Mutational analysis of a nanobody designed against an Actinomadura PqqD family protein

The starting design is a 124-residue nanobody (VHH) that sets its CDR1 loop against a helical face of the target, a PqqD family protein from an unclassified Actinomadura. All structures and effects described here are model predictions, and none has been tested by experiment.

Target sequence: MTVYAPAGGVECNDLGEQMLLTTPSGKYLVLEGTAVVLWRLIDGSRTLDDLAAACGREYEGDPAQIRRDLAEVLDDWAGRGLVTAAA

Starting design: QVQLVESGGSLVQPGGSLRLSCAASGRTLFLDTMGWFRQAPGKEREFVAAIRLSRGSTNYADSAKGRFTLSRDNTKNTVYLQMNSLKPDDTAVYYCAADLGYSGTVDENDFQYWGQGTQVTVSS

Predicted starting complex, target first:
Amino acid sequence: MTVYAPAGGVECNDLGEQMLLTTPSGKYLVLEGTAVVLWRLIDGSRTLDDLAAACGREYEGDPAQIRRDLAEVLDDWAGRGLVTAAA
Amino acid sequence: QVQLVESGGSLVQPGGSLRLSCAASGRTLFLDTMGWFRQAPGKEREFVAAIRLSRGSTNYADSAKGRFTLSRDNTKNTVYLQMNSLKPDDTAVYYCAADLGYSGTVDENDFQYWGQGTQVTVSS
């Protein structure tokens, strides 16, 4: 089973309503809204199903669509070097 | 995919008012910014107004300040642009735009999702 964790060397500055992520190469990303909630859940212990369940409790919508949205965001963040997927 | 549907574009006389609507549907879980751009014939597309959905804060182009008001309906992922004191120079196609809260962009012209546009014409 695949769990998600922050990629090595990513620094996080939690500003409350915003979050600043910085990669070791010095690139940065500002997270807002639901993305902040998702990042706080990524700690090396949660699968996609775990993340979808956590988000489904807070957000109305089709559970299958929520899972697809999360999968797409996690793929995007992995491509930016922000998260890793591990078995 | 986020789909944006604009409505409310019309022909109005100078000094008139018009309200534009934009509804977002689809992958809205991470939607954080919605706004309006416009493009007059022969001109580049220009920013009009945007709102941060998580914070409710708004930003307006100088040409819109004092005349246009951007608001939102939190329950439906819909934003409204109330346009008052309309002038012929406001004639343009108005586009709704939206971005997700993890895109990293702060560029007002670099939104990820766009509607088809709605025509606003201010003429006698």
């Amino acid at each position: 089973m695949t769990v998600y964790a922050p990629a090595g060397g990513v620094e996080c500055n939690d500003l409350g309503e915003q979050m600043l992520l910085t990669t070791p190469s010095g690139k940065y990303l500002v997270l807002e809204g639901t993305a902040v909630v998702l990042w706080r859940l990524i700690d090396g212990s949660r699968t996609l199903d775990d993340l979808a369940a956590a988000c489904g409790r807070e957000y109305e919508g089709d559970p299958a669509q929520i899972r697809r949205d999360l999968a797409e965001v996690l793929d995007d963040w992995a491509g930016r070097g922000l998260v890793t997927a591990a078995a | 995919q986020v789909q944006l549907v604009e409505s409310g574009g019309s022909l109005v006389q100078p000094g008139g008012s018009l309200r534009l609507s934009c509804a977002a549907s689809g992958r809205t879980l991470f939607l954080d910014t919605m706004g309006w751009f416009r493009q007059a014939p022969g001109k580049e597309r220009e920013f009009v107004a945007a709102i941060r959905l998580s914070r409710g804060s708004t930003n307006y182009a100088d040409s819109a300040k004092g005349r246009f008001t951007l608001s939102r309906d939190n329950t439906k992922n819909t934003v409204y642009l109330q346009m008052n004191s309309l002038k012929p120079d406001d004639t343009a196609v108005y586009y709704c735009a939206a971005d997700l809260g993890y895109s990293g962009t702060v560029d007002e012209n670099d939104f990820q999702y766009w509607g088809q546009g709605t025509q606003v014409t201010v003429s006698s």

Numbering is sequential along each chain rather than by an antibody scheme, and all mutations are in the binder. In CDR1, R27 forms salt bridges with target D69 and E72, while L29 and F30 lie against a patch that includes target T34, L38, Y59, L70 and V73. Target E32, in a loop, pairs with R52 and R55 of CDR2 but also sits near the like charge of binder D32. In CDR3, G101 makes a backbone hydrogen bond with target E32, and Y102 rests on target V73 and W77.

1. The variant R27T/L100Y is predicted to be strongly stabilizing for binding. Binder T27 gives up the arginine's salt bridges but lies against target R68, D69 and E72. Binder L100 had no persistent contact, whereas Y100 covers target E72, V73 and D76, plausibly because its broad ring can span this helix surface. The pose also shifts, so the gain cannot be assigned to either mutation. Both are carried forward.

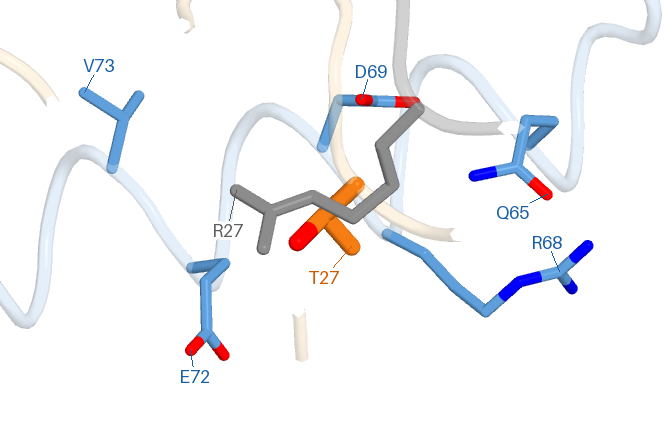
R27T beside target Q65, R68, D69, E72 and V73, with the old side chain gray, the new one orange and target residues blue. Only one of the repeated predictions is pictured each time, with dashes for its possible hydrogen bonds; only those that persist from model to model count as bonds in the text.

2. With T27R/D32N, predicted affinity falls far below that of the best design so far. The restored binder R27 regains a salt bridge with target E72 but brings its charge close to target R68. Binder N32 removes a like-charge pairing with target E32. Repulsion from target R68 may contribute to the loss.

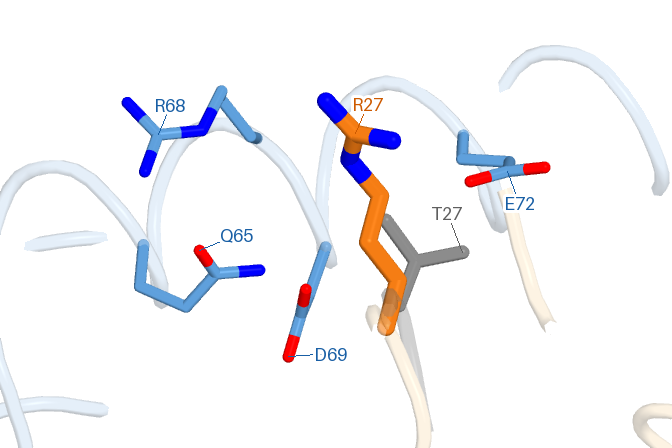
T27R with target Q65, R68, D69 and E72.

3. D32N/Y102I pushes predicted binding sharply downward. Binder N32 hydrogen bonds to the backbone of target E32, and I102 keeps the tyrosine's backbone bond with target V30 while also touching E32. Elsewhere, binder R52 loses its bond to the target V30 backbone, and binder L29 leaves target I66. These modest changes do not readily explain so large a drop.

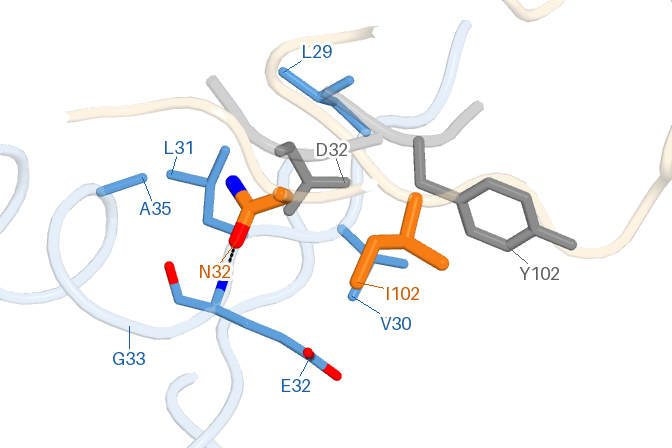
Y102I and D32N with target L29, V30, L31, E32, G33 and A35.

4. Carrying R52K/Y102S/G104S, the binder is predicted to bind less well than the best design so far. Binder K52 still bonds to the target V30 backbone but lacks the arginine's salt bridge with target E32. Binder S102 loses the backbone pairing with target V30, and S104 makes no lasting contact. Either lost interaction could account for the decline.

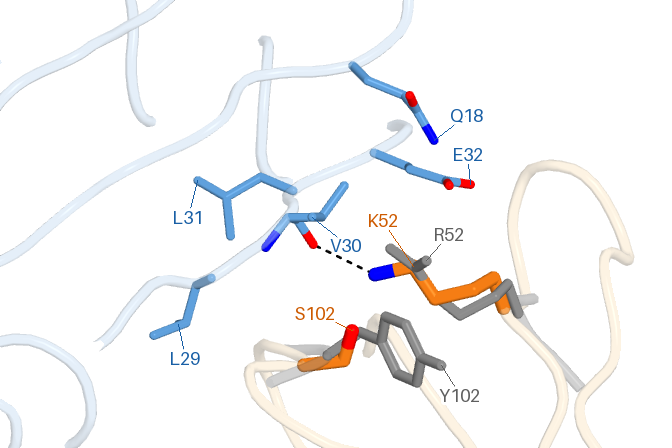
R52K and Y102S with target Q18, L29, V30, L31 and E32.

5. The next change is D32N/S103Q, and predicted binding stays about the same. Binder N32 again replaces a like-charge pairing with a bond to the target E32 backbone, and Q103 reaches target L29, which serine only grazed. Binder R52 loses its bond to target V30, and R55 a salt bridge with target E17, so gains and losses may cancel. Neither mutation is retained.

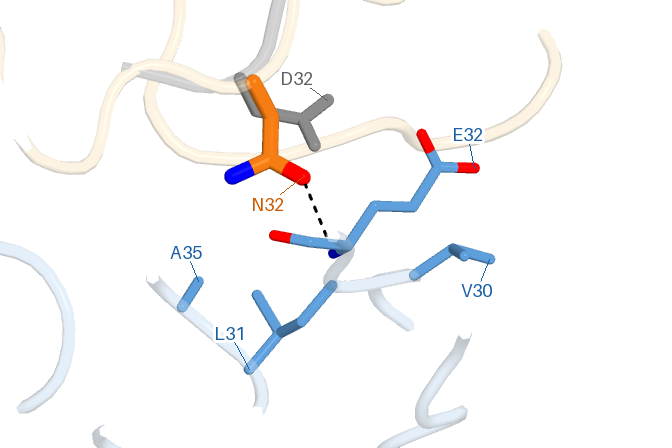
D32N with target V30, L31, E32 and A35.

6. R55S/G101V is scored by prediction as stabilizing for binding. Binder S55 trades the arginine's salt bridge with target E17 for hydrogen bonds to target E32, one through its backbone. Binder V101 rests against target R80, whereas glycine only brushed target L29 and V30. A short polar group and a little added nonpolar surface may each help, although their effects are not separated. This becomes the best design so far.

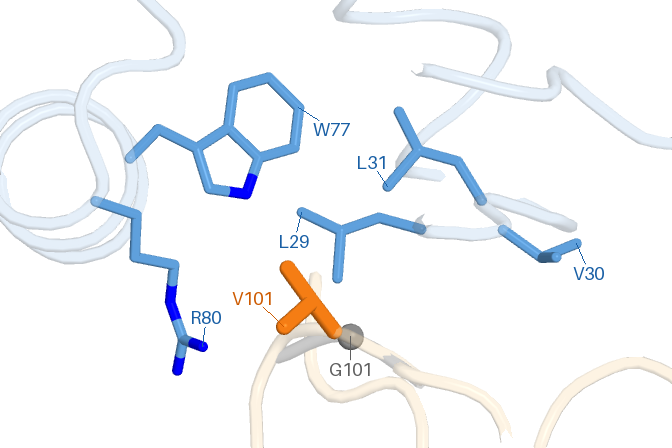
G101V with target L29, V30, L31, W77 and R80.

7. For S54A/Y102I, predicted affinity roughly matches the best design so far. Binder A54 lies against target E32 just as serine did. Binder I102 loses the backbone bond with target V30 and only skims that strand. Neither the serine hydroxyl nor the tyrosine ring appears essential in this setting, and the pair is not adopted.

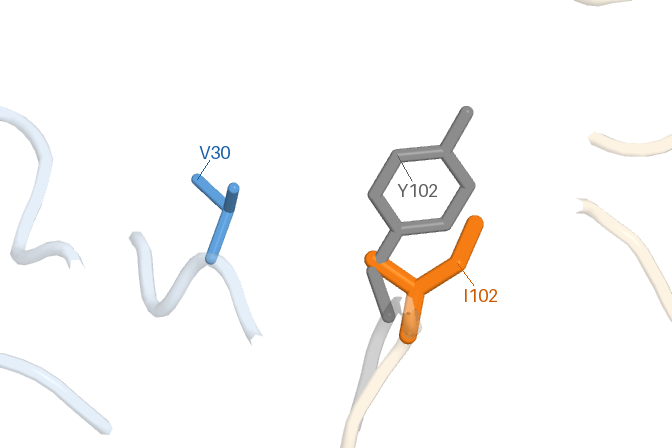
Y102I with target V30.

8. R52Q/S103R/Y113N moves predicted binding downward. Binder Q52 still touches target E32 but loses both the salt bridge and the bond to the target V30 backbone. Binder R103 reaches target L29 at the cost of placing a positive charge near target R80, and N113 loses the tyrosine's hydrogen bond to target E72. Each mutation thus has a plausible cost.

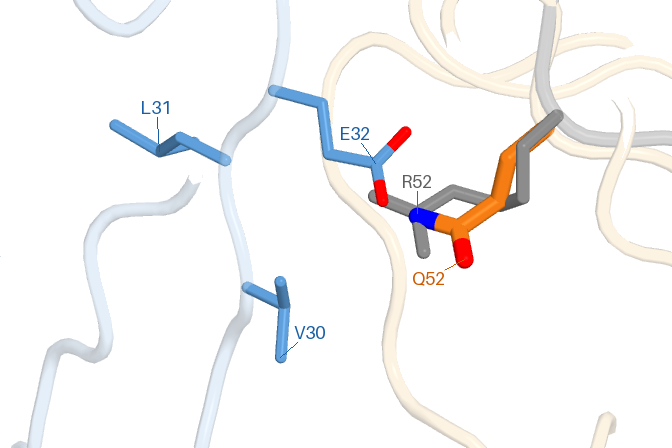
R52Q with target V30, L31 and E32.

9. With R52H/S54L/S103G, the binder is expected to be severely impaired in binding. No reliable pose emerges, so the new contacts cannot be read. The mutations remove the arginine that paired with target E32 and put a bulkier residue beside that glutamate, either of which might disturb CDR2.

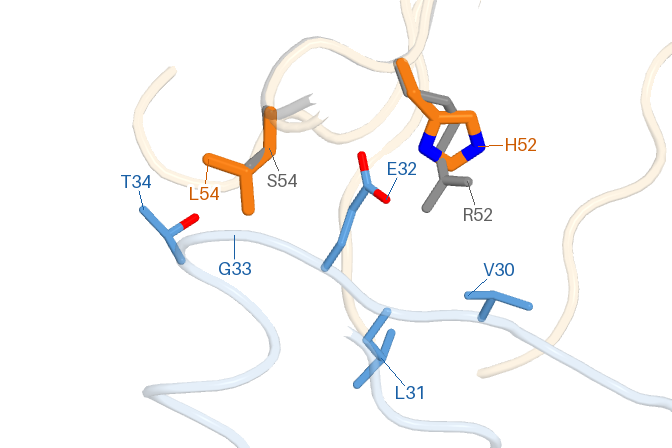
R52H and S54L, laid onto the earlier design's pose, with target V30, L31, E32, G33 and T34.

10. The binder receives T27R/Y102I, and the predicted outcome is a steep decline. Binder R27 again pairs with target E72 while sitting close to target R68. Binder I102 keeps the backbone bond with target V30, but S55 loses its backbone bond to target E32. Since Y102I was tolerated in variant 7 and T27R also accompanied a large loss in variant 2, the arginine is the likelier cause.

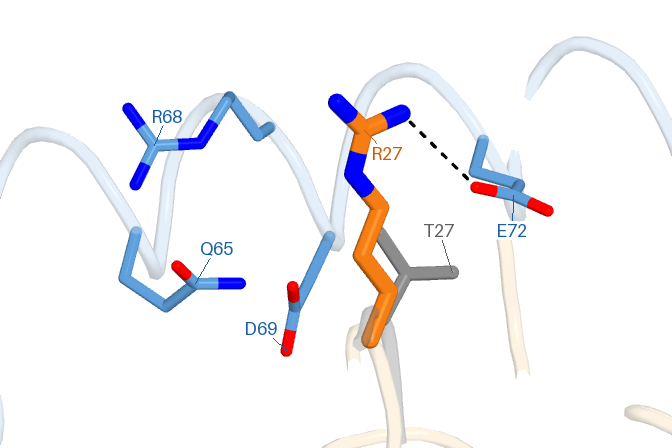
T27R with target Q65, R68, D69 and E72.

11. The variant Y100S/Y113I is predicted to be strongly destabilizing for binding. Binder S100 hydrogen bonds to target D76 but no longer covers target E72 and V73, and I113 cannot replace the tyrosine's bond to E72. One new polar contact appears to be poor compensation for two tyrosines along this helix.

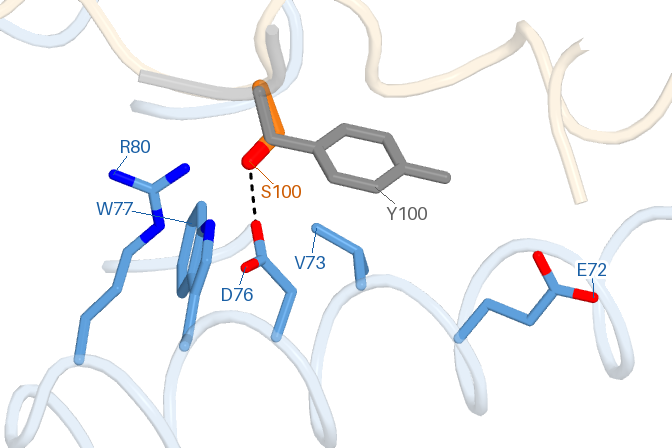
Y100S with target E72, V73, D76, W77 and R80.

12. With R52N/S55R, predicted affinity is greatly decreased relative to the best design so far. Binder N52 hydrogen bonds to target E32 but loses the bond to the target V30 backbone. Binder R55 takes over the salt bridge with target E32, giving up the serine's hydrogen bonds. The placement of the arginine therefore seems to matter more than the mere presence of a salt bridge.

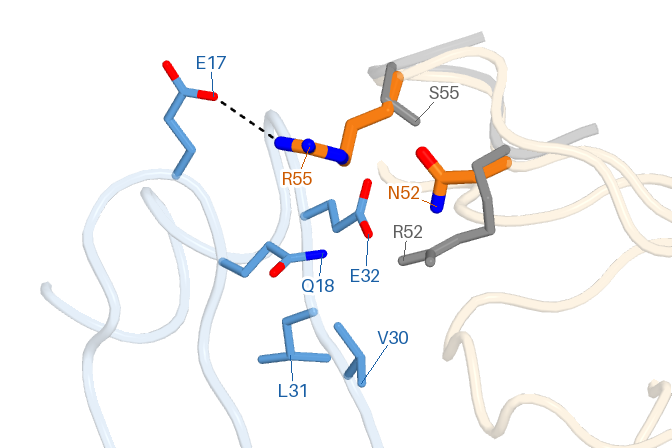
R52N and S55R with target E17, Q18, V30, L31 and E32.

13. S54T/V101F lowers predicted binding. Binder T54 adds contact with target G33, and F101 extends beyond target R80 to L29, L31, W77 and L82. Meanwhile, binder T27 loses contact with target R68, and binder L29 and F30 with target D69. The ring may fill its hydrophobic site at the expense of the seating of CDR1.

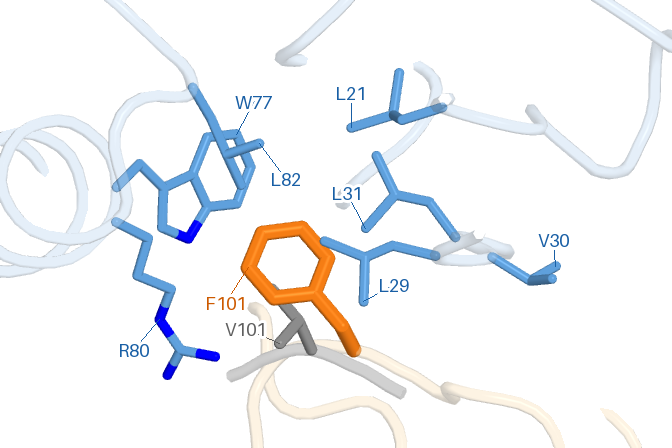
V101F with target L21, L29, V30, L31, W77, R80 and L82.

14. Carrying Y100F/V101F/Y102G, the binder is predicted to bind far more weakly than the best design so far. Binder F100 keeps target V73 and D76 but loses E72, while F101 occupies the same hydrophobic site as before. Binder G102 preserves the backbone bond with target V30, although glycine may loosen the loop. Again, the broader contact at position 101 brings no net benefit.

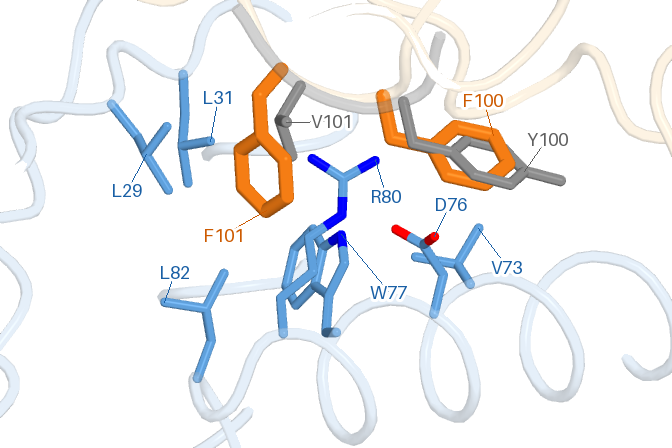
V101F and Y100F with target L29, L31, V73, D76, W77, R80 and L82.

15. The next change is F30M/S55G/Y100F, and the predicted outcome is a large decline. The complex cannot be modelled with confidence. The mutations remove the binder F30 ring from target T34, L38, L70 and V73, along with the hydroxyls of binder S55 and Y100, but their individual costs are unknown.

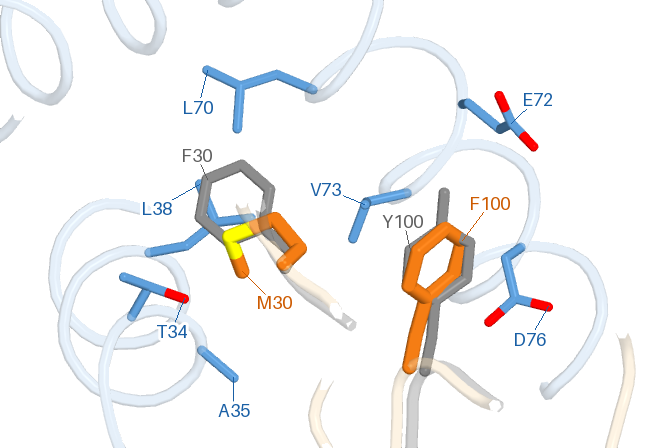
F30M and Y100F with target T34, A35, L38, L70, E72, V73 and D76.

16. Y100F/V101Y is predicted to destabilize binding strongly. Binder Y101 touches target L29 and adds a hydrogen bond to target R80, while F100 again loses target E72. Every variant with Y100F has fared much worse, suggesting that the hydroxyl matters, but each also carried other mutations, here a bulky replacement for valine.

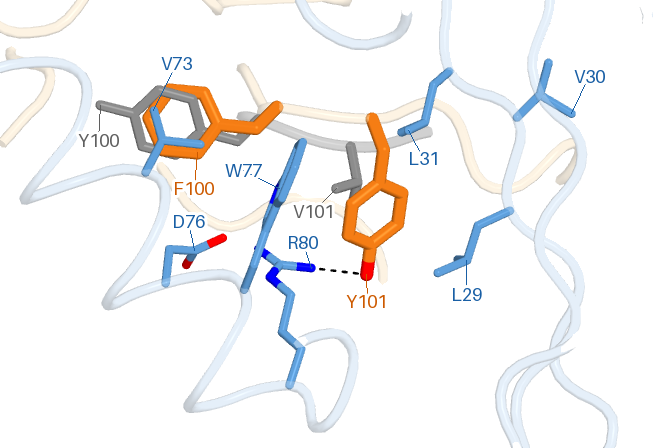
Y100F and V101Y with target L29, V30, L31, V73, D76, W77 and R80.

17. For L29Y/Y113R, predicted affinity is lower than for the best design so far. Binder Y29 adds contact with target I66, and its backbone bond moves from target T34 to D69. Binder R113 exchanges the hydrogen bond to target E72 for a salt bridge with target D76, close to target R80. As at position 27, a neighboring target arginine may offset the benefit of pairing with an acid.

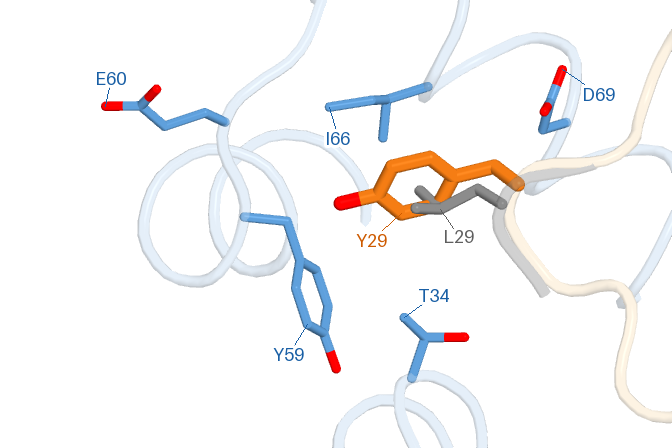
L29Y with target T34, Y59, E60, I66 and D69.

18. G26R/L29R/D32F drives predicted binding far downward. No dependable pose is obtained. Previously, binder G26 made a backbone bond to target Q65, and binder L29 bonded to target T34 while lying on Y59. Three large side chains, two of them charged, may simply not fit this closely seated loop.

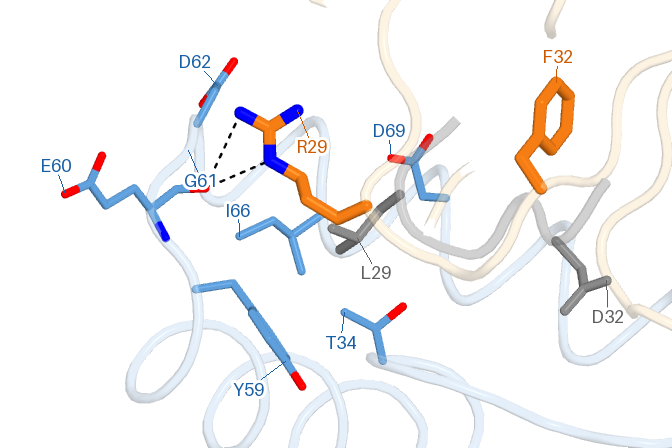
L29R and D32F with target T34, Y59, E60, G61, D62, I66 and D69.

19. Carrying D32N/Y102I/Q112S, the binder is predicted to improve on the best design so far. Binder N32 swaps like-charge proximity for a bond to the target E32 backbone, and I102 keeps its backbone bond with target V30 while resting on V30 and E32. Binder S112 hydrogen bonds to target R80, which glutamine scarcely reached. Binder V101 gains target L29 and L31, and D110 pairs with target K27, although R52 loses its bond to target V30. D32N/Y102I fared much worse in variant 3, so its effect appears to depend on Q112S, the intervening R55S/G101V, or both. All three mutations are kept.

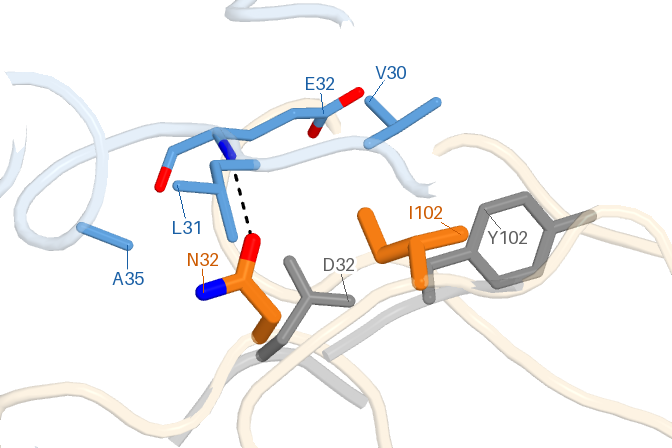
Y102I and D32N with target V30, L31, E32 and A35.

Variant 19 is the best design overall. It carries R27T/D32N/R55S/L100Y/G101V/Y102I/Q112S, has a confidently modelled interface, and is predicted to bind far better than the starting design.

Final design: QVQLVESGGSLVQPGGSLRLSCAASGTTLFLNTMGWFRQAPGKEREFVAAIRLSSGSTNYADSAKGRFTLSRDNTKNTVYLQMNSLKPDDTAVYYCAADYVISGTVDENDFSYWGQGTQVTVSS

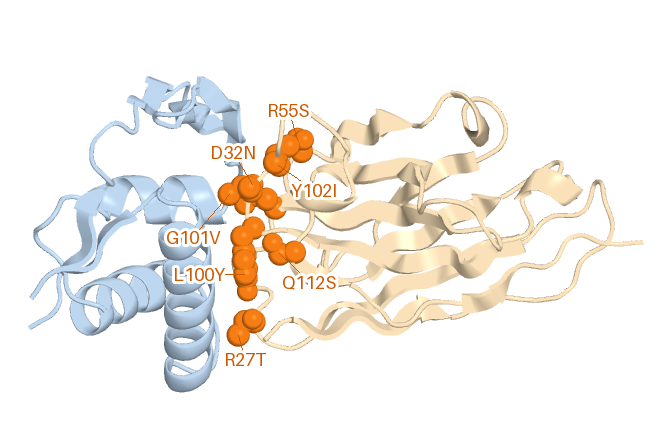
The whole final complex, with the target pale blue, the binder pale orange and side chains that differ from the start as orange spheres.

Because mutations were always combined, the preferences for single positions are inferences. On the target's helical face, the predictions favor a compact, uncharged residue at binder position 27, the original leucine and phenylalanine at 29 and 30, and CDR1 backbone bonds to target T34, Q65 and D69. They also favor tyrosines at binder 100 and 113, one covering target E72, V73 and D76 and the other bonding to E72.

Around target E32, the favored arrangement is arginine at binder 52 and serine at 55. Asparagine at 32 and isoleucine at 102, whose backbone pairs with target V30, suit the final design but are not beneficial in every setting. Near target R80, the predictions favor a modest hydrophobic side chain at binder 101 and a small hydrogen-bonding one at 112.

They disfavor arginines close to target R68 or R80, even where a salt bridge is available, as well as aromatic rings at binder 101, bulky charged additions to CDR1, and replacement of binder R52, Y100 or Y113.